# Reading an Interface, One Swap at a Time: A Minibinder for 5-Hydroxyisourate Hydrolase

The target was 5-hydroxyisourate hydrolase from Alphaproteobacteria, an enzyme of uric acid breakdown. The sequence used may be one domain of it.

Target sequence: MSGRLTTHVLDTSIGFPAEGIRIALYSMENSDKNFIKELTTNSDGRTDQNLLNSEEFFFGHFELNFHVGEYLKSNINNFPNLQGLLYDVIPIKFTIFSDRNYHIPLLLSPFGYSTYLGS

The site combined strands and loops. Target residues L10, F16, P17, L107, F111 and Y116 offered greasy and aromatic surface, R4 and R46 carried positive charge, and the stretches around T12–I14 and G118–S119 exposed backbone that could hydrogen-bond.

The binder was a 68-residue minibinder. Its first helix supplied most of the contacts, helped by a strand (F60, F62) and the tail.

Starting binder: DERIERTIPYIMEMLRDMVRSQYGEADADSVKVDSLVFDDNGNAILTINVYYRGEFVDQFTFIIPKQQ

Predicted structure:
């Protein structure tokens, strides 16, 4: 197949890409969660490898786990009003049924997050 | 606000990546800011239009939370 899966994390509380976010990808099969890969965001808020490259690409049910609690905790001095309450892991479940490129972004702040899929 | 001004270009870049994934190509005209307004809590509500080959195809709304 020729499709790929990519991501991008923006920290909207500071207006920069979020570096150092661990992102784990799983496939889901009959309620079983199968680890595929874990990558960490670079200084551009992207990963240096695709989450799925073309050789790894397949149709199915997936989950991305963005480990944002470690990131937010590491930057706690930037958020003085959030002592004791932080997002921990943001799971995004999705499906792939077409052989095309997919980009799943995360807009992150301590107070809320959003993601979106192509239309 | 400098934070909001800095955030908007990154959001537009993320949308261009999505357009490129969906449609196979994207350029500077593929995304345009439609509006930027603030809600009663001070959050910035950013609306961006998506174009493919000059035609409107989608709109996305983003919330940039108020700095605490």
């Amino acid at each position: 197949m020729s499709g790929r899966l990519t991501t991008h994390v923006l920290d909207t509380s500071i207006g920069f890409p979020a570096e150092g976010i661990r992102i784990a990808l799983y496939s889901m099969e009959n309620s079983d969660k199968n680890f595929i890969k874990e990558l960490t965001t670079n200084s551009d808020g992207r990963t240096d490898q695709n989450l799925l490259n073309s050789e790894e690409f397949f149709f199915g049910h997936f989950e991305l786990n963005f480990h944002v609690g470690e990131y937010l905790k590491s930057n706690i001095n930037n958020f003085p009003n959030l002592q004791g309450l932080l997002y921990d892991v943001i799971p995004i479940k999705f499906t792939i049924f077409s052989d095309r490129n997919y980009h799943i972004p995360l807009l992150l702040s301590p107070f809320g997050y959003s993601t979106y899929l192509g239309s | 606000d400098e934070r909001i001004e800095r955030t908007i270009p990154y959001i537009m870049e993320m949308l261009r990546d999505m357009v490129r994934s969906q449609y196979g190509e994207a350029d500077a005209d593929s995304v345009k800011v439609d509006s930027l307004v603030f809600d009663d809590n001070g959050n910035a509500i950013l609306t961006i239009n998506v174009y493919y080959r000059g035609e409107f195809v989608d709109q996305f709304t983003f919330i940039i939370p108020k700095q605490q």

Structures and outcomes here are all computed, and no experiment stands behind them. Each mutant was built on the current lead, the best design so far, and compared with it.

## 1. T7L, Q22L and K66R

With T7L, Q22L and K66R together, predicted binding was weakened relative to the starting design, which stayed the lead. Binder T7 had packed against target T12, Q22 had hydrogen-bonded to R100, and K66 had only brushed F111. The prediction settled on no reliable placement for the mutant, so its new contacts can't be read. Leucine cannot hydrogen-bond through its side chain, which may have hurt at Q22, but nothing here separates the swaps.

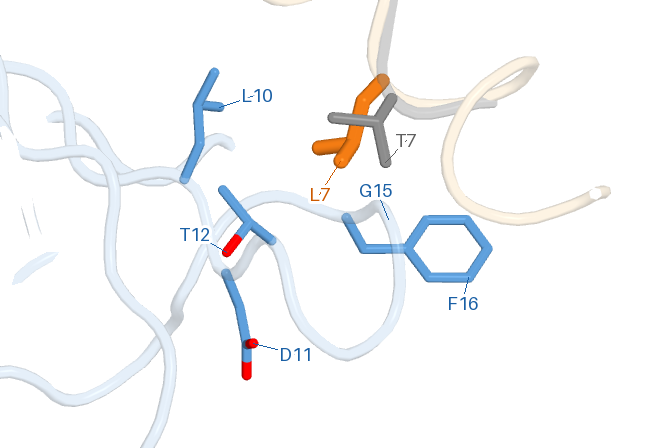
T7L on the binder, with the old side chain in gray, the new one in orange and target residues, including L10, T12 and F16, in blue. Throughout, dashed lines are the polar contacts of just the one model drawn; the text goes by what most predictions agree on, which may be fewer bonds.

## 2. T7S

The T7S mutant was expected to bind the target more loosely than the current lead. T7 sat on the first helix against target T12. Serine keeps the hydroxyl but drops a methyl group, so lost packing is a plausible reason. The mutant's pose was too uncertain to confirm it.

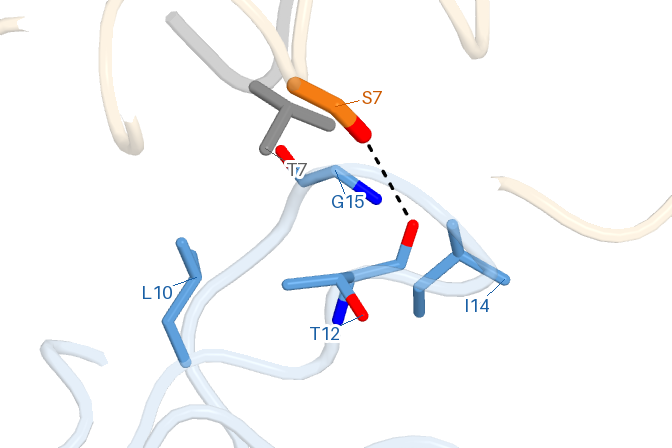
T7S on the binder, near target residues L10, T12, I14 and G15.

## 3. T7S and D17E

Once T7S and D17E were made together, the modelled interaction with the target was badly undermined. Binder D17 had formed a salt bridge with target R46 and packed on H103. Glutamate carries the same charge on a longer side chain, so charge alone can't account for the drop. No trustworthy pose emerged, and the pair can't be pulled apart.

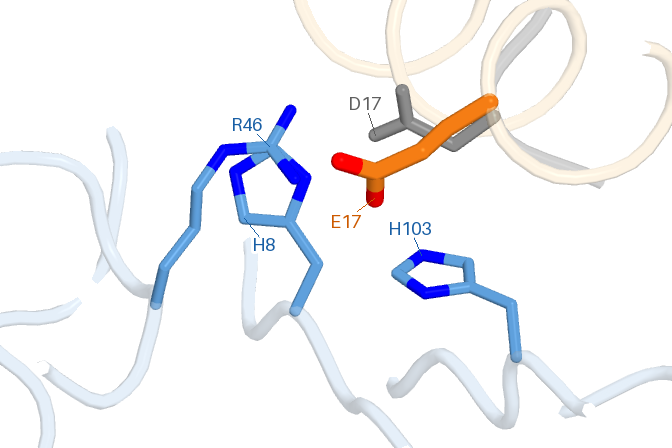
D17E laid onto the earlier design's pose, near target residues H8, R46 and H103.

## 4. Q67I

Q67I left predicted binding about the same as the current lead, which was kept. In the binder's tail, Q67 had just grazed target S13, whereas I67 packed on S13, F79 and F111. Neighboring Q68 lost its packing on F111. The greasy gain may have been offset by that loss.

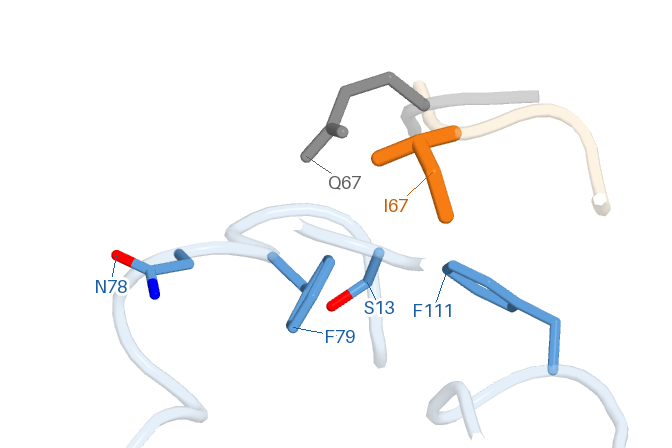
Q67I in the binder's tail, near target residues S13, N78, F79 and F111.

## 5. M14F and M18D

The mutant carrying M14F and M18D was predicted to bind the target more tightly, and it became the current lead. F14 still packed on target H8, L10 and P105 but let go of L107. M18 had packed on Y116 and L117; D18 instead packed on G118 and S119 and hydrogen-bonded to the backbone of S119. Binder S21 also picked up hydrogen bonds to N101 and to the S119 backbone.

There were costs: I11 lost L107, E13 lost its salt bridge with R46, and D17 no longer packed on H103. The new polar contacts probably outweighed them, though the two swaps were never scored apart.

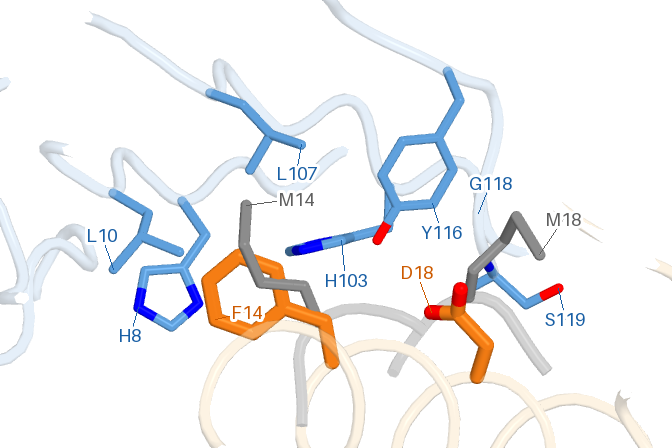
M14F and M18D on the binder's first helix, near target residues H8, L10, Y116, G118 and S119.

## 6. T7S and V31A

With T7S and V31A in place, the computed interaction with the target was undermined relative to the current lead. S7 made only slight contact with target L10, T12 and G15, and position 31, on a binder strand, had no steady target contact before or after. I11 regained L107 and E13 regained R46, but D18 lost its hydrogen bond to the S119 backbone and its packing on G118 and S119. That polar loss may explain the result; which swap caused it is unclear.

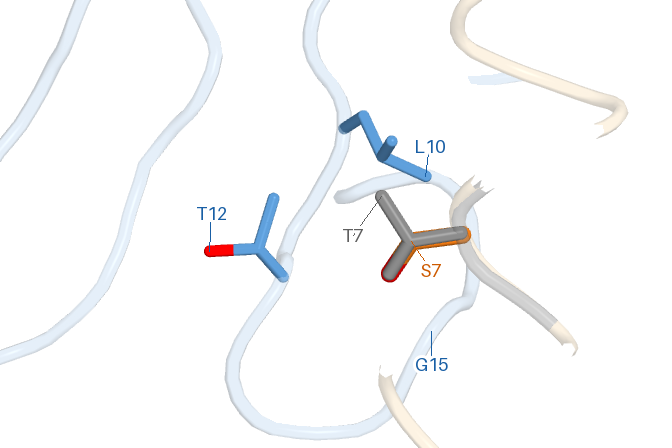
T7S on the binder, near target residues L10, T12 and G15.

## 7. V31A

V31A alone also weakened predicted binding relative to the current lead. Position 31 still touched nothing on the target. I11 regained its packing on L107, while S21 lost its packing on S119. These small shifts don't clearly explain the drop.

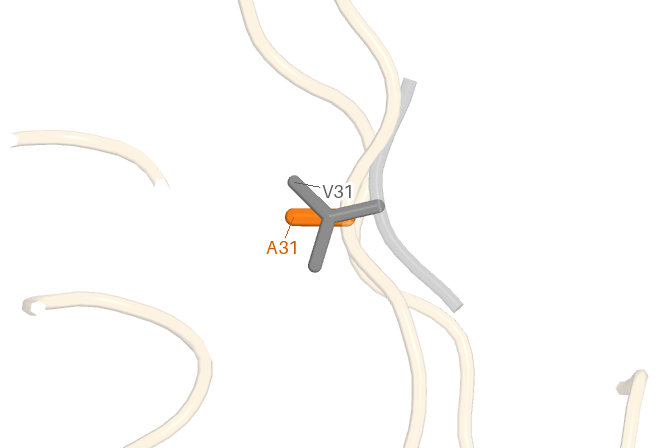
V31A on a binder strand, with no target residue close enough to be drawn.

## 8. F62M

The F62M mutant was modelled as binding the target far more loosely. Binder F62, on the third strand, had packed on target L107 and Y116. Methionine is also greasy but has no aromatic ring, so the loss of a flat, rigid surface is a likely cause. The mutant gave no dependable pose to check this against.

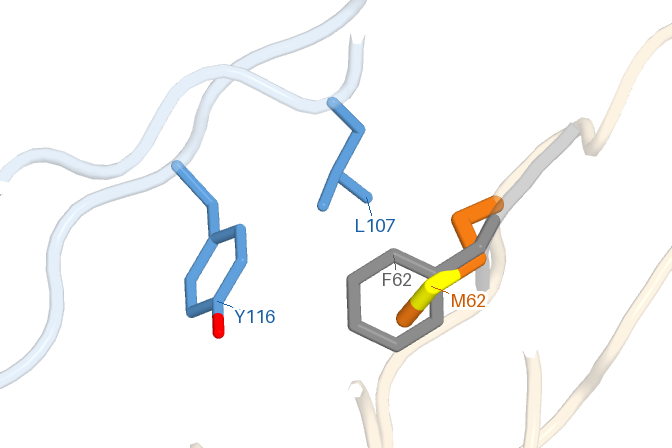
F62M laid onto the earlier design's pose, near target residues L107 and Y116.

## 9. D17W

Once D17W was made, the interaction with the target was predicted to be severely undermined. D17 had held a salt bridge with target R46. Tryptophan is bulky and neutral, so it cannot replace that charge pairing, which probably contributed. Here too, the mutant's placement was unreliable.

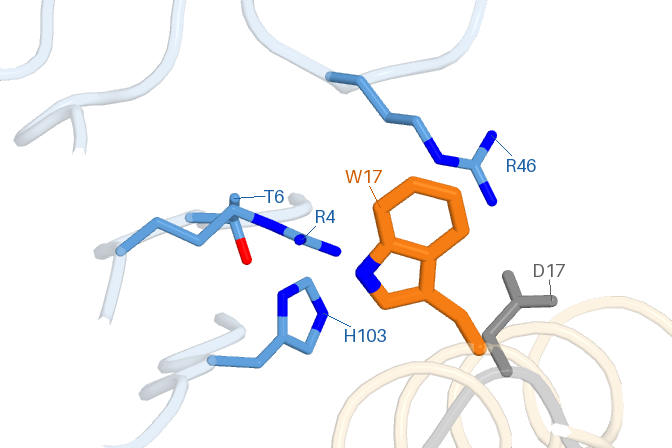
D17W on the binder, near target residues R4, T6, R46 and H103.

## 10. P9G

P9G improved predicted binding relative to the current lead and was carried forward. Residue 9 sat on the first helix without steady target contact, as proline or as glycine. The one change seen at the interface was I11 packing on target L107 again. That fits a small, indirect adjustment of the helix, but the contacts don't prove it.

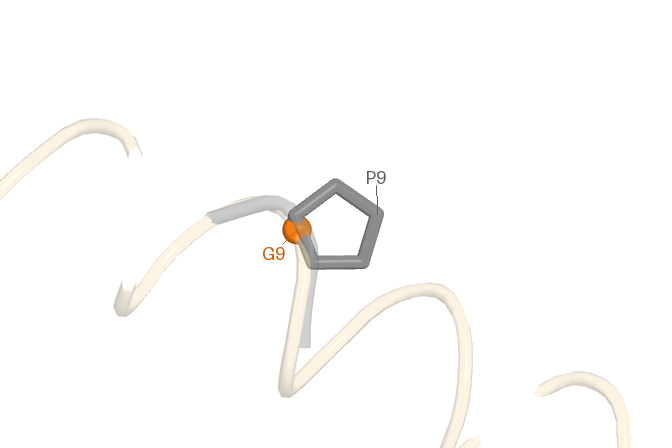
P9G on the binder's first helix, with no target residue close enough to be drawn.

## 11. Y10S and F60I

The mutant with Y10S and F60I was expected to bind the target much more loosely. Binder Y10 had packed on target L10, G15, F16 and P17. S10 kept only L10, adding a hydrogen bond to the backbone of G15. I60 still packed on Y116, as F60 had. D18 also lost its contacts with S119, and S21 its hydrogen bond to N101. The lost aromatic surface at position 10 is a reasonable suspect, but F60I was not tested separately.

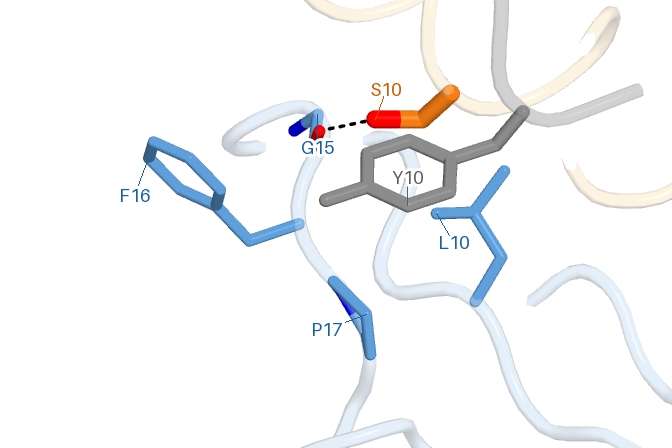
Y10S on the binder, near target residues L10, G15, F16 and P17.

## 12. V31A

With V31A made again, now on the lead carrying P9G, the predicted interaction with the target was strengthened, and this mutant became the current lead. Position 31 again made no steady target contact, and no other contact changed. The same swap had gone the other way before P9G, so its effect seems to depend on the rest of the binder. The contacts don't say how.

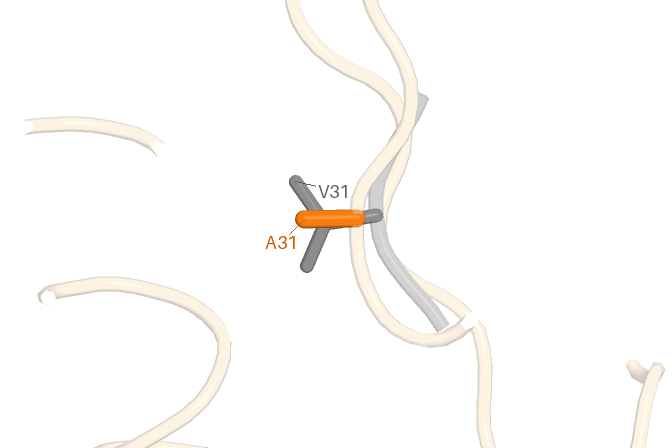
V31A on the lead with P9G, with no target residue close enough to be drawn.

## 13. D18G

D18G weakened predicted binding severely relative to the current lead. D18 had packed on target G118 and S119 and hydrogen-bonded to the S119 backbone. Glycine has no side chain to do either. S21 and Q22 also lost their hydrogen bonds to S119, while F14 gained packing on P105. Losing the polar grip on S119 is the likeliest reason.

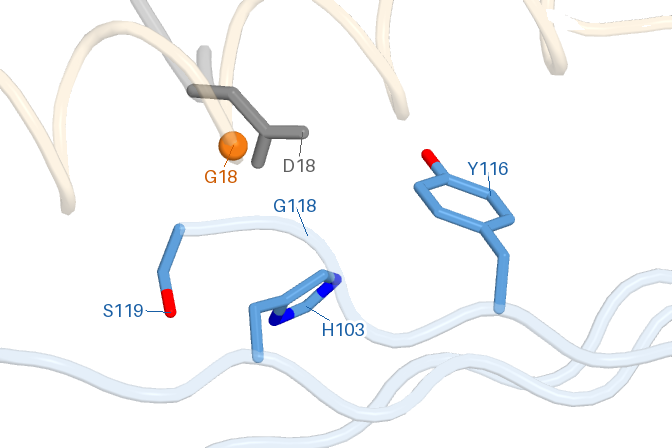
D18G on the binder, near target residues H103, Y116, G118 and S119.

## 14. P65A

The P65A mutant was predicted to bind the target far more loosely. P65, in the binder's tail, had packed on target F111 and G112; A65 kept F111 but lost G112. Alanine is smaller, so reduced packing may be part of the answer, though one lost contact seems little for so large a drop.

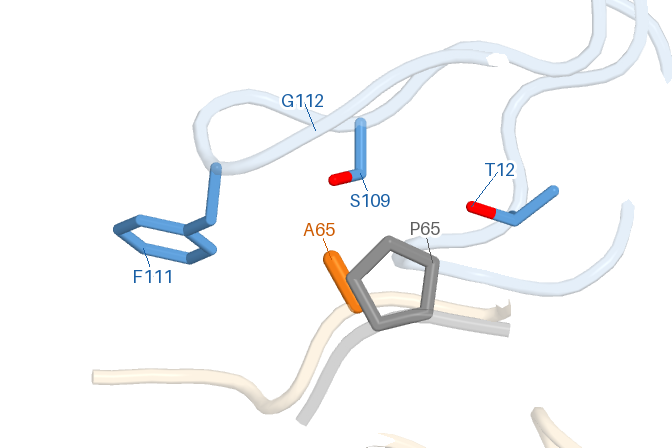
P65A in the binder's tail, near target residues T12, S109, F111 and G112.

## 15. R3Y

Once R3Y was made, the modelled interaction with the target was heavily undermined. Binder R3 had hydrogen-bonded to the backbone of T12 and packed on S13 and I14. Tyrosine replaces a long, flexible, charged side chain with a rigid ring, which probably suited this loop less well. Its pose was not dependable enough to show what replaced the old contacts.

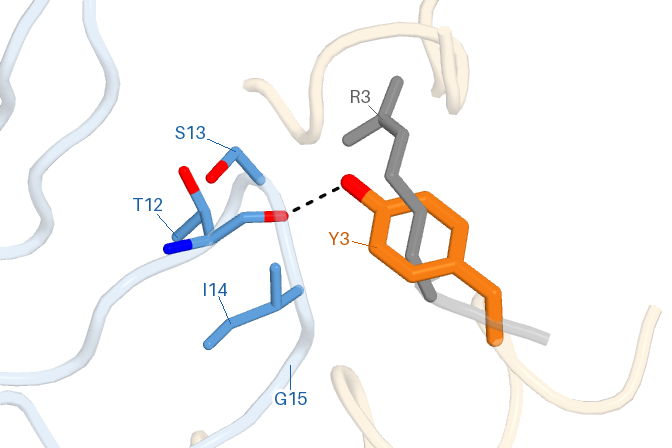
R3Y at the start of the binder's first helix, near target residues T12, S13, I14 and G15.

## 16. S21D

S21D weakened predicted binding relative to the current lead. S21 had hydrogen-bonded to target R4, N101 and the backbone of S119. D21 formed a salt bridge with R4 and kept N101, but lost the hydrogen bond to the S119 backbone. The added charge pairing apparently did not make up for that loss.

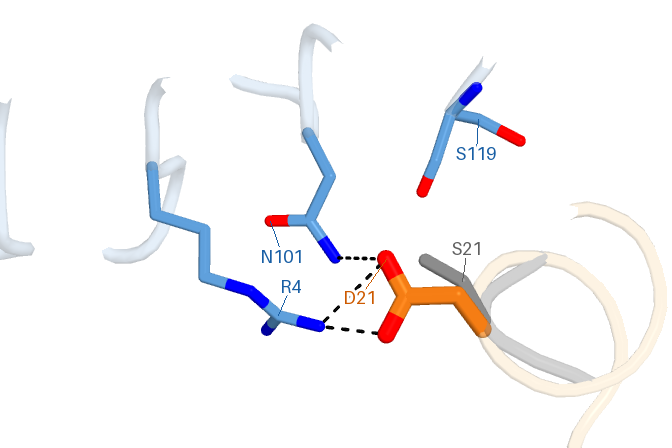
S21D on the binder, near target residues R4, N101 and S119.

## 17. T7S, D17E and Q67I

The mutant with T7S, D17E and Q67I was predicted to bind the target more tightly, and it became the current lead. S7 packed on target T12, as T7 had, and E17 kept the salt bridge with R46. Q67 had packed on S13 and hydrogen-bonded to its backbone; I67 packed on F79 and F111 instead. I11 also gained L10, and P65 gained S109. Greasy contact with the two phenylalanines may have helped, but the credit belongs to the trio.

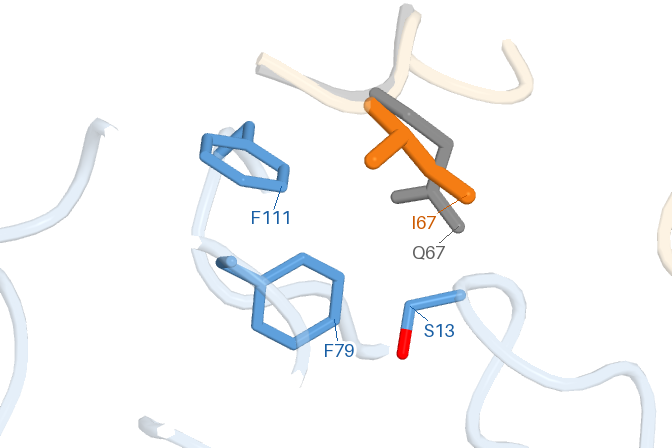
Q67I in the binder's tail, near target residues S13, F79 and F111.

## The final design

That last mutant was the best overall, with a confident modelled interface and predicted binding far better than the starting design's.

Final binder: DERIERSIGYIMEFLREDVRSQYGEADADSAKVDSLVFDDNGNAILTINVYYRGEFVDQFTFIIPKIQ

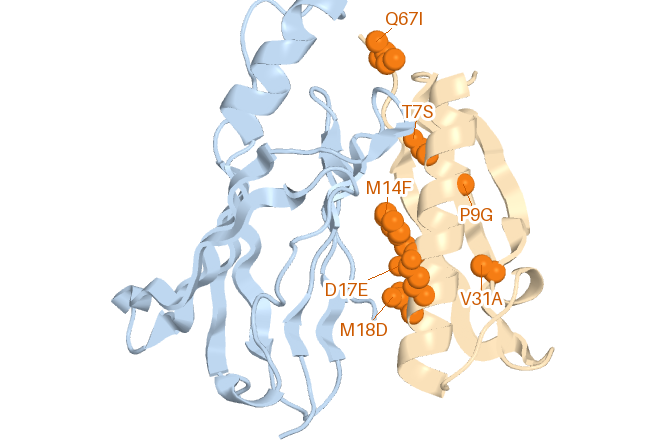
The whole final complex, with the target in pale blue, the binder in pale orange and the side chains that differ from the start as orange spheres.

## What this target wants from a binder

The predictions favor a helix that grips by both shape and polarity. At its start, they favor arginine at position 3, reaching the T12–I14 loop, over tyrosine. Y10 covers L10, F16 and P17, and serine looks like a poor substitute, though it was tried only alongside F60I. Position 17 favors an acid facing R46: aspartate and glutamate both appear in leads, while tryptophan fared badly.

Near S119, aspartate at 18 is well supported, since removing its side chain cost a great deal. Small, neutral serine at 21 was favored over aspartate. On the strand, F62 should stay aromatic against L107 and Y116. In the tail, proline at 65 was favored over alanine, and isoleucine at 67 is acceptable beside F79 and F111, though alone it brought no gain.

Some lessons are conditional. Serine at 7 did worse alone, yet sat in the best design with D17E and Q67I. V31A changed direction once P9G was present, and both positions lie off the interface. So the predictions favor keeping the key charges, rings and backbone hydrogen bonds, and retesting quieter swaps whenever the lead changes.